Student: A target tyrosine lies against several binder side chains at once in this site. What surrounds it? The target is argininosuccinate lyase from Alphaproteobacteria: MKTFLTAASAAALLAFQAPAHAEDLEFLLVNDSSADLVEFNVSPASSDDWEGNLMEGGYLAPGYEIGVLIADGATTCVYDIRGSFADGSEAEDYGLDLCDLGEYTFTD

The starting design is a 91-residue minibinder: QSLLPYNYYLEIRKDENGKYIAGVFEPAPVEEVIKEAKKLLKEGGAVMVYGIDENGKPVAYEPSDDVDEVIKQIKEAKKKGLNIRLARKKQ

Here is the predicted structure of the unmutated complex.
């Protein structure tokens, strides 16, 4: 019976479509503090690890914003965020719903 | 939400070992980056230029409101083989 097979044919047609990931997550990262942001980490809330410093070798100056695109293939909306600053301060925020967040702002 | 073109993003992906890296998936021609930097300067008055290397590490240039300096930074990063991303001054 040929009809069942069509799953394979349907799969081929679906190859034209973007993979069915949870959406890539976009937000603006804003440094509205008085110090350079010198470390920036994101991690799925289910992870015990910060997954690397995304500002390594660079910084985001006070008053500046840059887009962040998380394209890690994960299906969660819920992430933790960390930043550390040139003045030695640090900020951590846990359990953020990045699917609904358009902007994340560090402040003094 | 009106989002910036992809060359204005820190793009975060996992490498084949599961480690997060800042990647540049589709680098833009230098002329298009210059065009976008000029647009950002008009809109926000100042930009930061980043050159992102093959390991995903950004080299940040000094913030600038001077179009000629920004173009110089972009061309310098391109000469070093870096992929360019931009930050803008928040309105």
């Amino acid at each position: 019976m040929k009809t069942f097979l069509t799953a394979a044919s349907a799969a081929a047609l679906l190859a034209f479509q973007a993979p069915a990931h949870a959406e890539d997550l976009e937000f603006l990262l804003v440094n509205d503090s008085s110090a350079d942001l010198v470390e920036f980490n994101v991690s799925p809330a289910s992870s015990d690890d910060w997954e690397g410093n995304l500002m390594e070798g660079g910084y985001l100056a006070p008053g500046y914003e840059i887009g962040v695109l998380i394209a890690d293939g994960a299906t969660t909306c819920v992430y933790d965020i960390r930043g550390s600053f040139a003045d030695g301060s640090e900020a951590e925020d846990y359990g953020l719903d990045l699917c609904d967040l358009g902007e994340y702002t560090f402040t003094d | 939400q009106s989002l910036l073109p992809y060359n204005y993003y820190l793009e975060i992906r996992k490498d084949e070992n599961g480690k997060y890296i800042a990647g540049v998936f589709e680098p833009a021609p230098v002329e298009e980056v210059i065009k976008e930097a000029k647009k950002l300067l008009k809109e926000g008055g100042a930009v930061m230029v980043y050159g992102i290397d093959e390991n995903g590490k950004p080299v940040a240039y000094e913030p600038s409101d001077d179009v000629d300096e920004v173009i110089k930074q972009i061309k310098e990063a391109k000469k070093k083989g870096l992929n360019i991303r931009l930050a803008r001054k928040k309105q």

Tutor: That is target Y64, met by binder A46, M48, P63 and K89. Nearby, the binder's first strand pairs with target G67, L69 and A71. Every structure and binding effect here is computed, not measured.

Student: Assume the first trial introduces Y20K, P63F and A87W into the binder. Is binding predicted to drop?

Tutor: Yes, sharply. No reliable pose emerges. Bulkier residues might crowd target Y64 and I66, which P63 and A87 touch, but no single mutation is isolated.

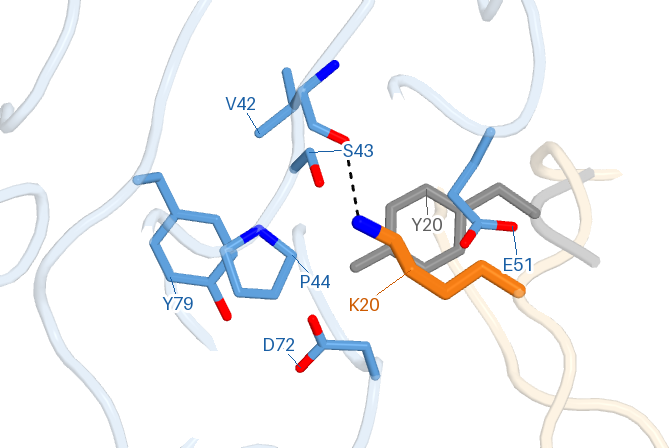
Y20K beside target V42, E51 and D72, with the old side chain gray, the new orange and target residues blue. In every panel, a dashed line is a polar contact in that particular model; a bond that most other predictions lack is treated as absent in the text.

Student: Is Y20K alone predicted to bind more strongly?

Tutor: Yes, it appears to, and it becomes the baseline. On the second strand, tyrosine lies against target V42, P44 and E51 and hydrogen-bonds to D72. Lysine bonds to the V42 backbone and forms salt bridges with E51 and D72, which probably suits this acidic patch.

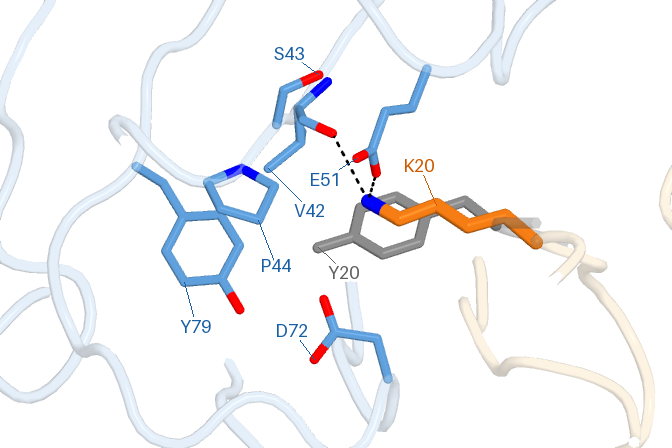
Y20K with target V42, P44, E51 and D72.

Student: Does L10P strengthen binding?

Tutor: No, predicted binding gets far weaker. Backbone hydrogen bonds to target G67 and L69 disappear, as does binder Y8's bond to G67. Proline has no amide hydrogen, so it likely breaks the strand pairing.

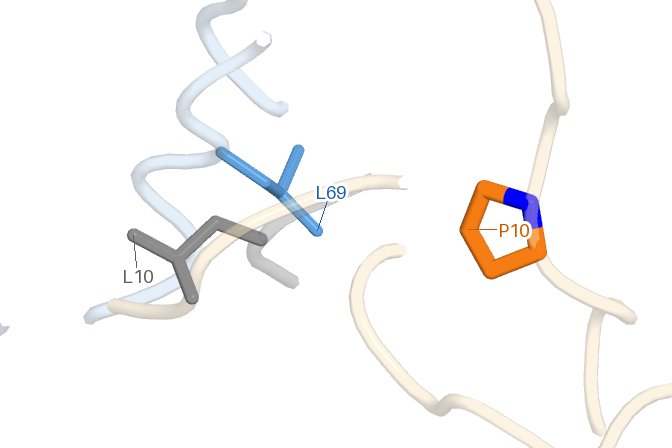
L10P with target L69.

Student: Suppose K57L is introduced. Is binding predicted to drop?

Tutor: Yes, it is. Both side chains touch target E56 from the fourth strand, but leucine presumably gives up a favorable attraction to that acid.

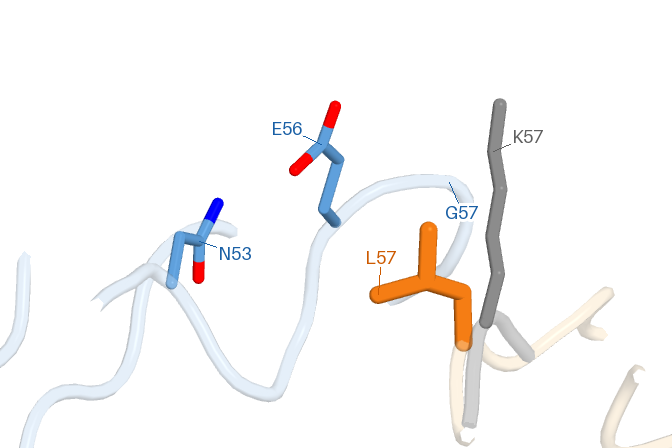
K57L with target N53, E56 and G57.

Student: Is the E11F variant predicted to bind more strongly?

Tutor: No, it appears far weaker. Either first-strand residue rests against target L69. Binder A46 loses target Y64, but the contacts hardly explain so large a drop.

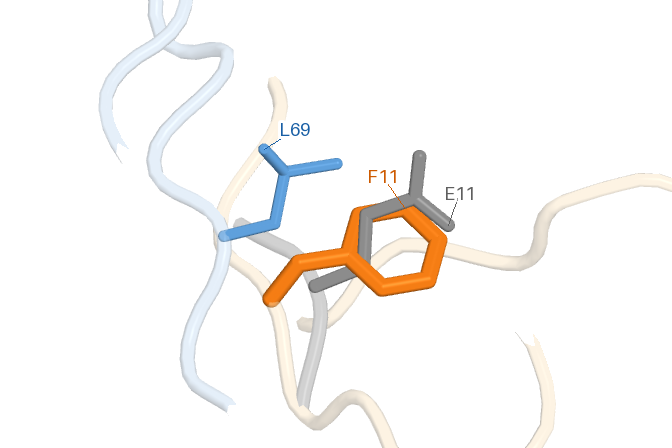
E11F with target L69.

Student: Does S2K strengthen binding?

Tutor: No, predicted binding stays about the same, so serine remains. This loop position only grazes target E26 either way.

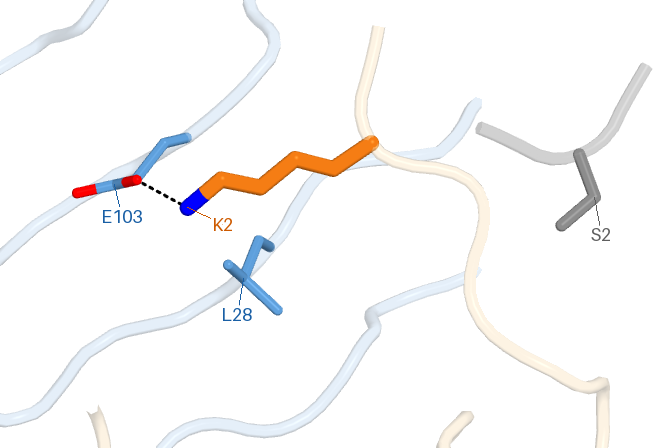
S2K with target L28 and E103.

Student: With R88M, is binding predicted to drop?

Tutor: Yes. This fifth-strand position keeps its backbone bond to target E65, while binder A46 loses target Y64. A nonpolar side chain may be a poor neighbor for that glutamate.

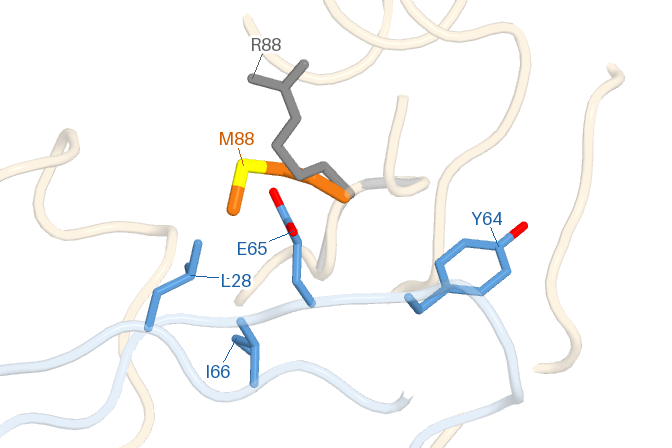
R88M with target Y64, E65 and I66.

Student: Is the P63I variant predicted to bind more strongly?

Tutor: No, it appears weaker. Both residues touch target Y64, but binder A46 again loses that contact. Proline may hold this loop in a better shape.

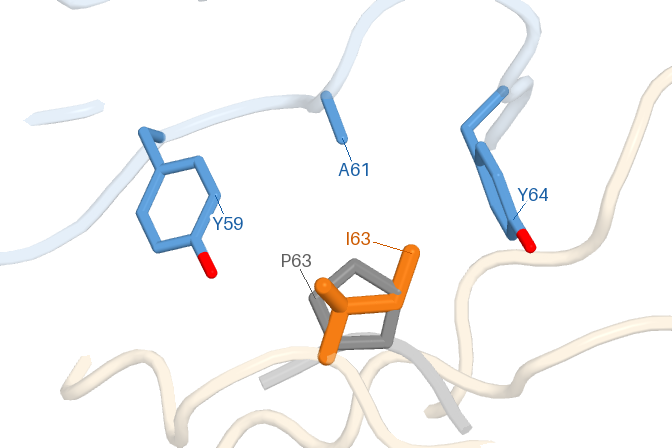
P63I with target Y59, A61 and Y64.

Student: Do L10E, E11D and K20R together strengthen binding?

Tutor: No, modelled binding gets weaker, and the binder shifts. E10 loses the backbone bonds to target G67 and L69 and sits near like-charged E26. D11 leaves target L69, and R20 lacks lysine's salt bridges. Any of these could contribute.

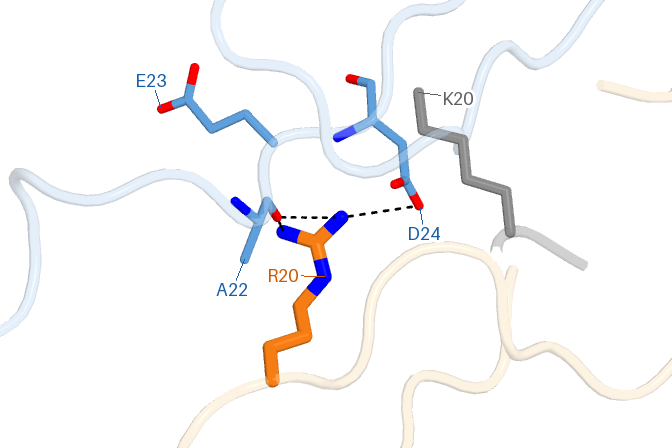
K20R with target A22, E23 and D24.

Student: Assume M48R is introduced. Is binding predicted to drop?

Tutor: Yes, steeply, with no dependable pose. From the third strand, methionine nestles against target Y59, L60, A61 and Y64. That largely hydrophobic patch probably cannot accommodate a charge.

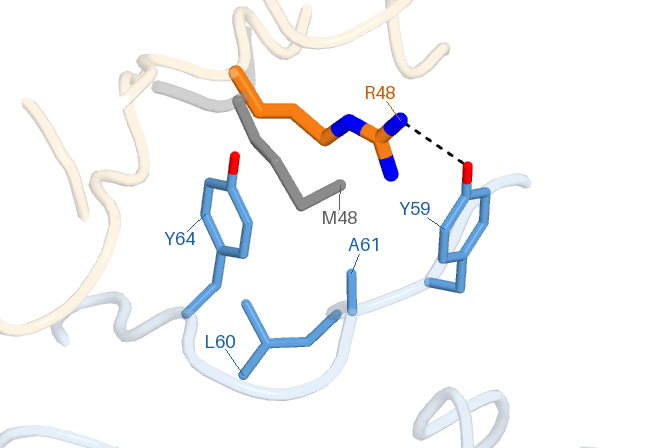
M48R with target Y59, L60, A61 and Y64.

Student: Is the Y8E variant predicted to bind more strongly?

Tutor: Yes, it appears to, and Y8E joins Y20K in the baseline. This loop residue keeps its backbone bond to target G67. Binder R13 gains contact with target A71, and P58 a backbone bond to target G58, so the benefit may be indirect.

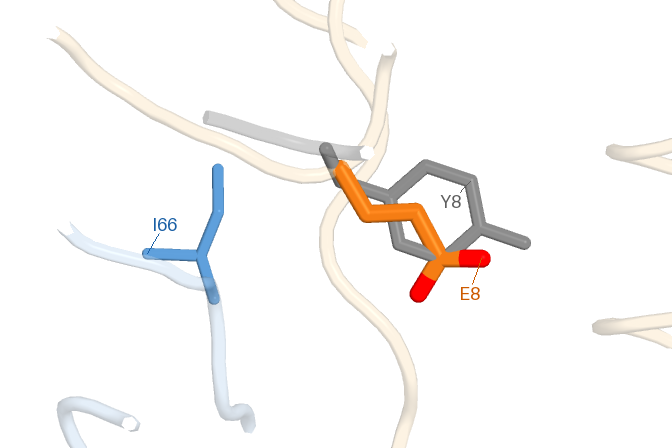
Y8E with target I66.

Student: Do E8I, L10M and R88H strengthen binding?

Tutor: No, predicted binding gets far weaker. I8 loses the backbone bond to target G67, and binder K90 loses its bond to target G63. M10 keeps leucine's contacts, including target M55 and I66, while H88 retains only the backbone bond to target E65. The trial cannot apportion blame.

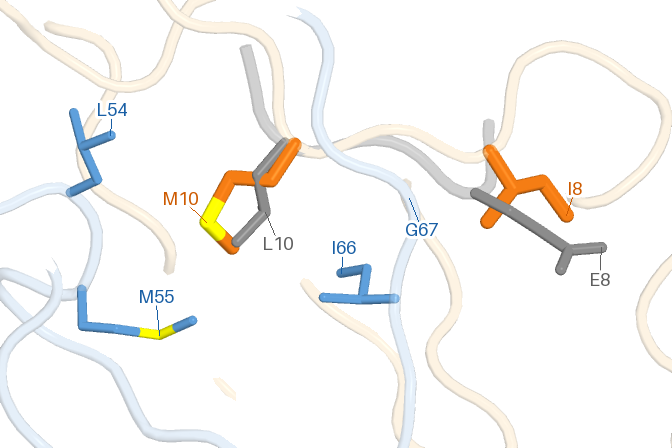
L10M and E8I with target M55, I66 and G67.

Student: Suppose P58M is introduced. Is binding predicted to drop?

Tutor: No, it's predicted to stay level, so the baseline stands. This fourth-strand position still touches target M55, and its backbone bond moves from target G58 to E56, apparently an even trade.

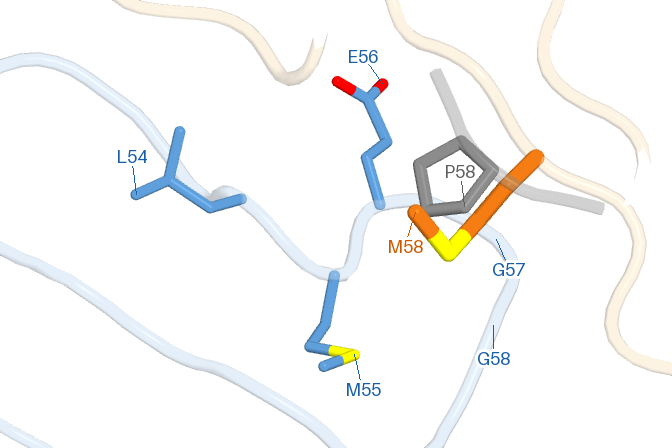
P58M with target M55, E56, G57 and G58.

Student: Is the Y50L variant predicted to bind more strongly?

Tutor: No, it appears comparable, and tyrosine stays. Leucine loses the hydrogen bond to the target's Y59 backbone and only brushes Y59 and I66, so these third-strand contacts seem dispensable.

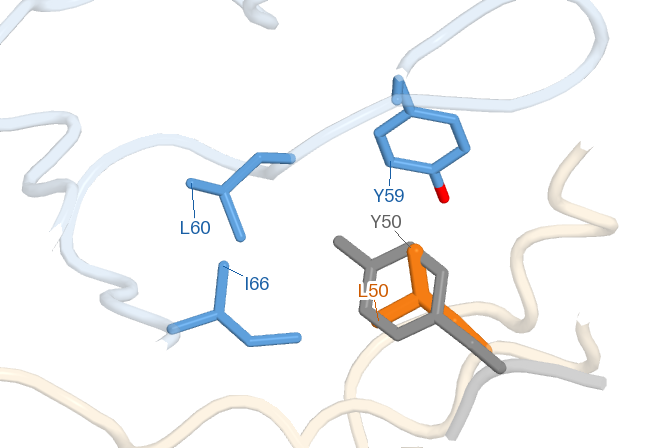
Y50L with target Y59, L60 and I66.

Student: Does E62D strengthen binding?

Tutor: No, computed binding stays about the same. Glutamate scarcely reaches target Y59 from its loop, whereas aspartate hydrogen-bonds to it. An added bond need not help, perhaps because it replaces bonds to water.

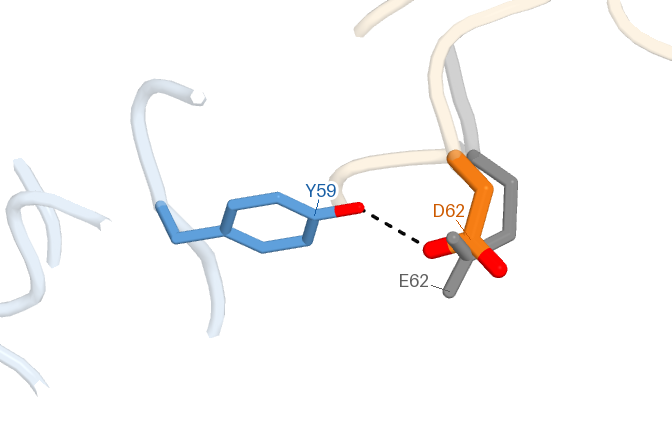
E62D with target Y59.

Student: Assume G45R, P58M and R85I come together. Is binding predicted to drop?

Tutor: No, it's predicted to rise, and all three enter the baseline. Neither G45 nor R85 has a lasting target contact. Now R45 forms a salt bridge from its loop to target E65, and I85, on the fifth strand, meets hydrophobic target I66. M58 repeats its earlier contacts. Since P58M alone is neutral, the other mutations probably matter, though neither is isolated.

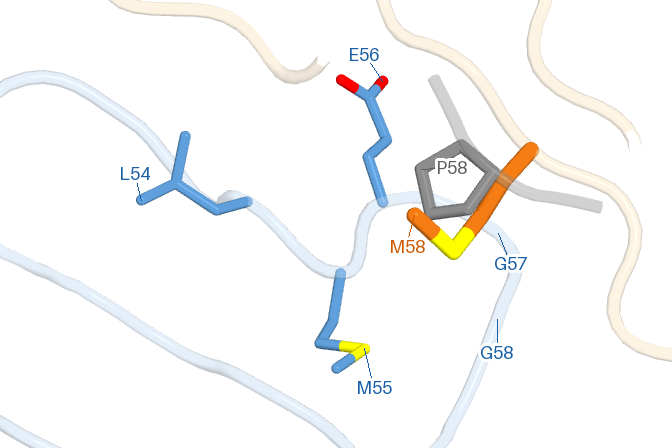
P58M with target L54, M55, E56 and G58.

Student: Is the R88N variant predicted to bind more strongly?

Tutor: No, it appears comparable, so arginine stays. Asparagine keeps the backbone bond to target E65 without the packing. Given methionine's result, polarity may matter more here than charge.

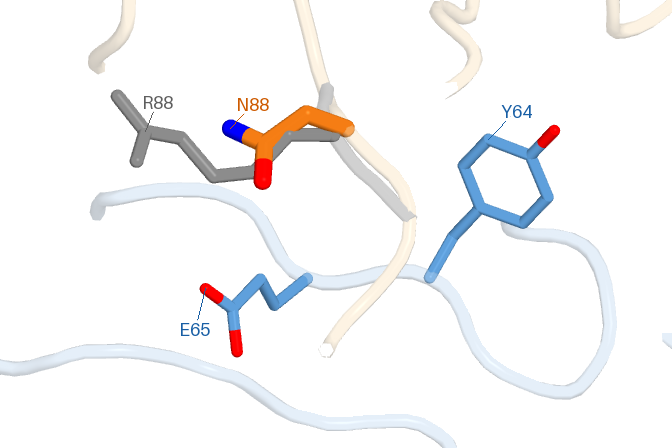
R88N with target Y64 and E65.

Student: Does E8Q strengthen binding?

Tutor: No, predicted binding stays about the same. Glutamine only skims target G67, so neither that backbone bond nor the negative charge seems essential in this baseline.

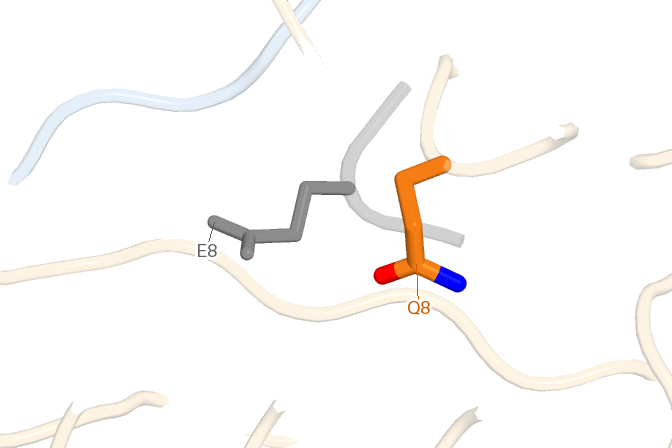
E8Q, with no target residue near enough to draw.

Student: Which design is best overall?

Tutor: The one carrying Y8E, Y20K, G45R, P58M and R85I. It is predicted to bind far better than the start, with a confidently modelled interface: QSLLPYNEYLEIRKDENGKKIAGVFEPAPVEEVIKEAKKLLKEGRAVMVYGIDENGKMVAYEPSDDVDEVIKQIKEAKKKGLNIILARKKQ

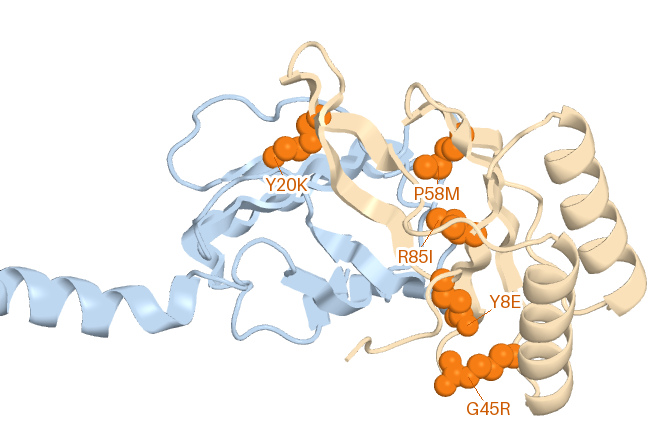
The final complex, with the target pale blue, the binder pale orange and side chains that differ from the start as orange spheres.

Student: What does this target want from a binder?

Tutor: The predictions favor backbone pairing from binder L10 and I12 to target G67, L69 and A71, with hydrophobic M48 against the patch around target Y64. They favor lysine at binder position 20, between target E51 and D72, and at 57, beside target E56. Binder R45 near target E65 and I85 on target I66 are favored in combination, alongside M58.

Polar residues seem to suit binder positions 8 and 88, and E11 and P63 are best kept. Positions 2, 50, 58 and 62 tolerate the mutations tried. The predictions argue against proline in the pairing strand, arginine at 48, phenylalanine at 11, and nonpolar replacements at 57 or 88.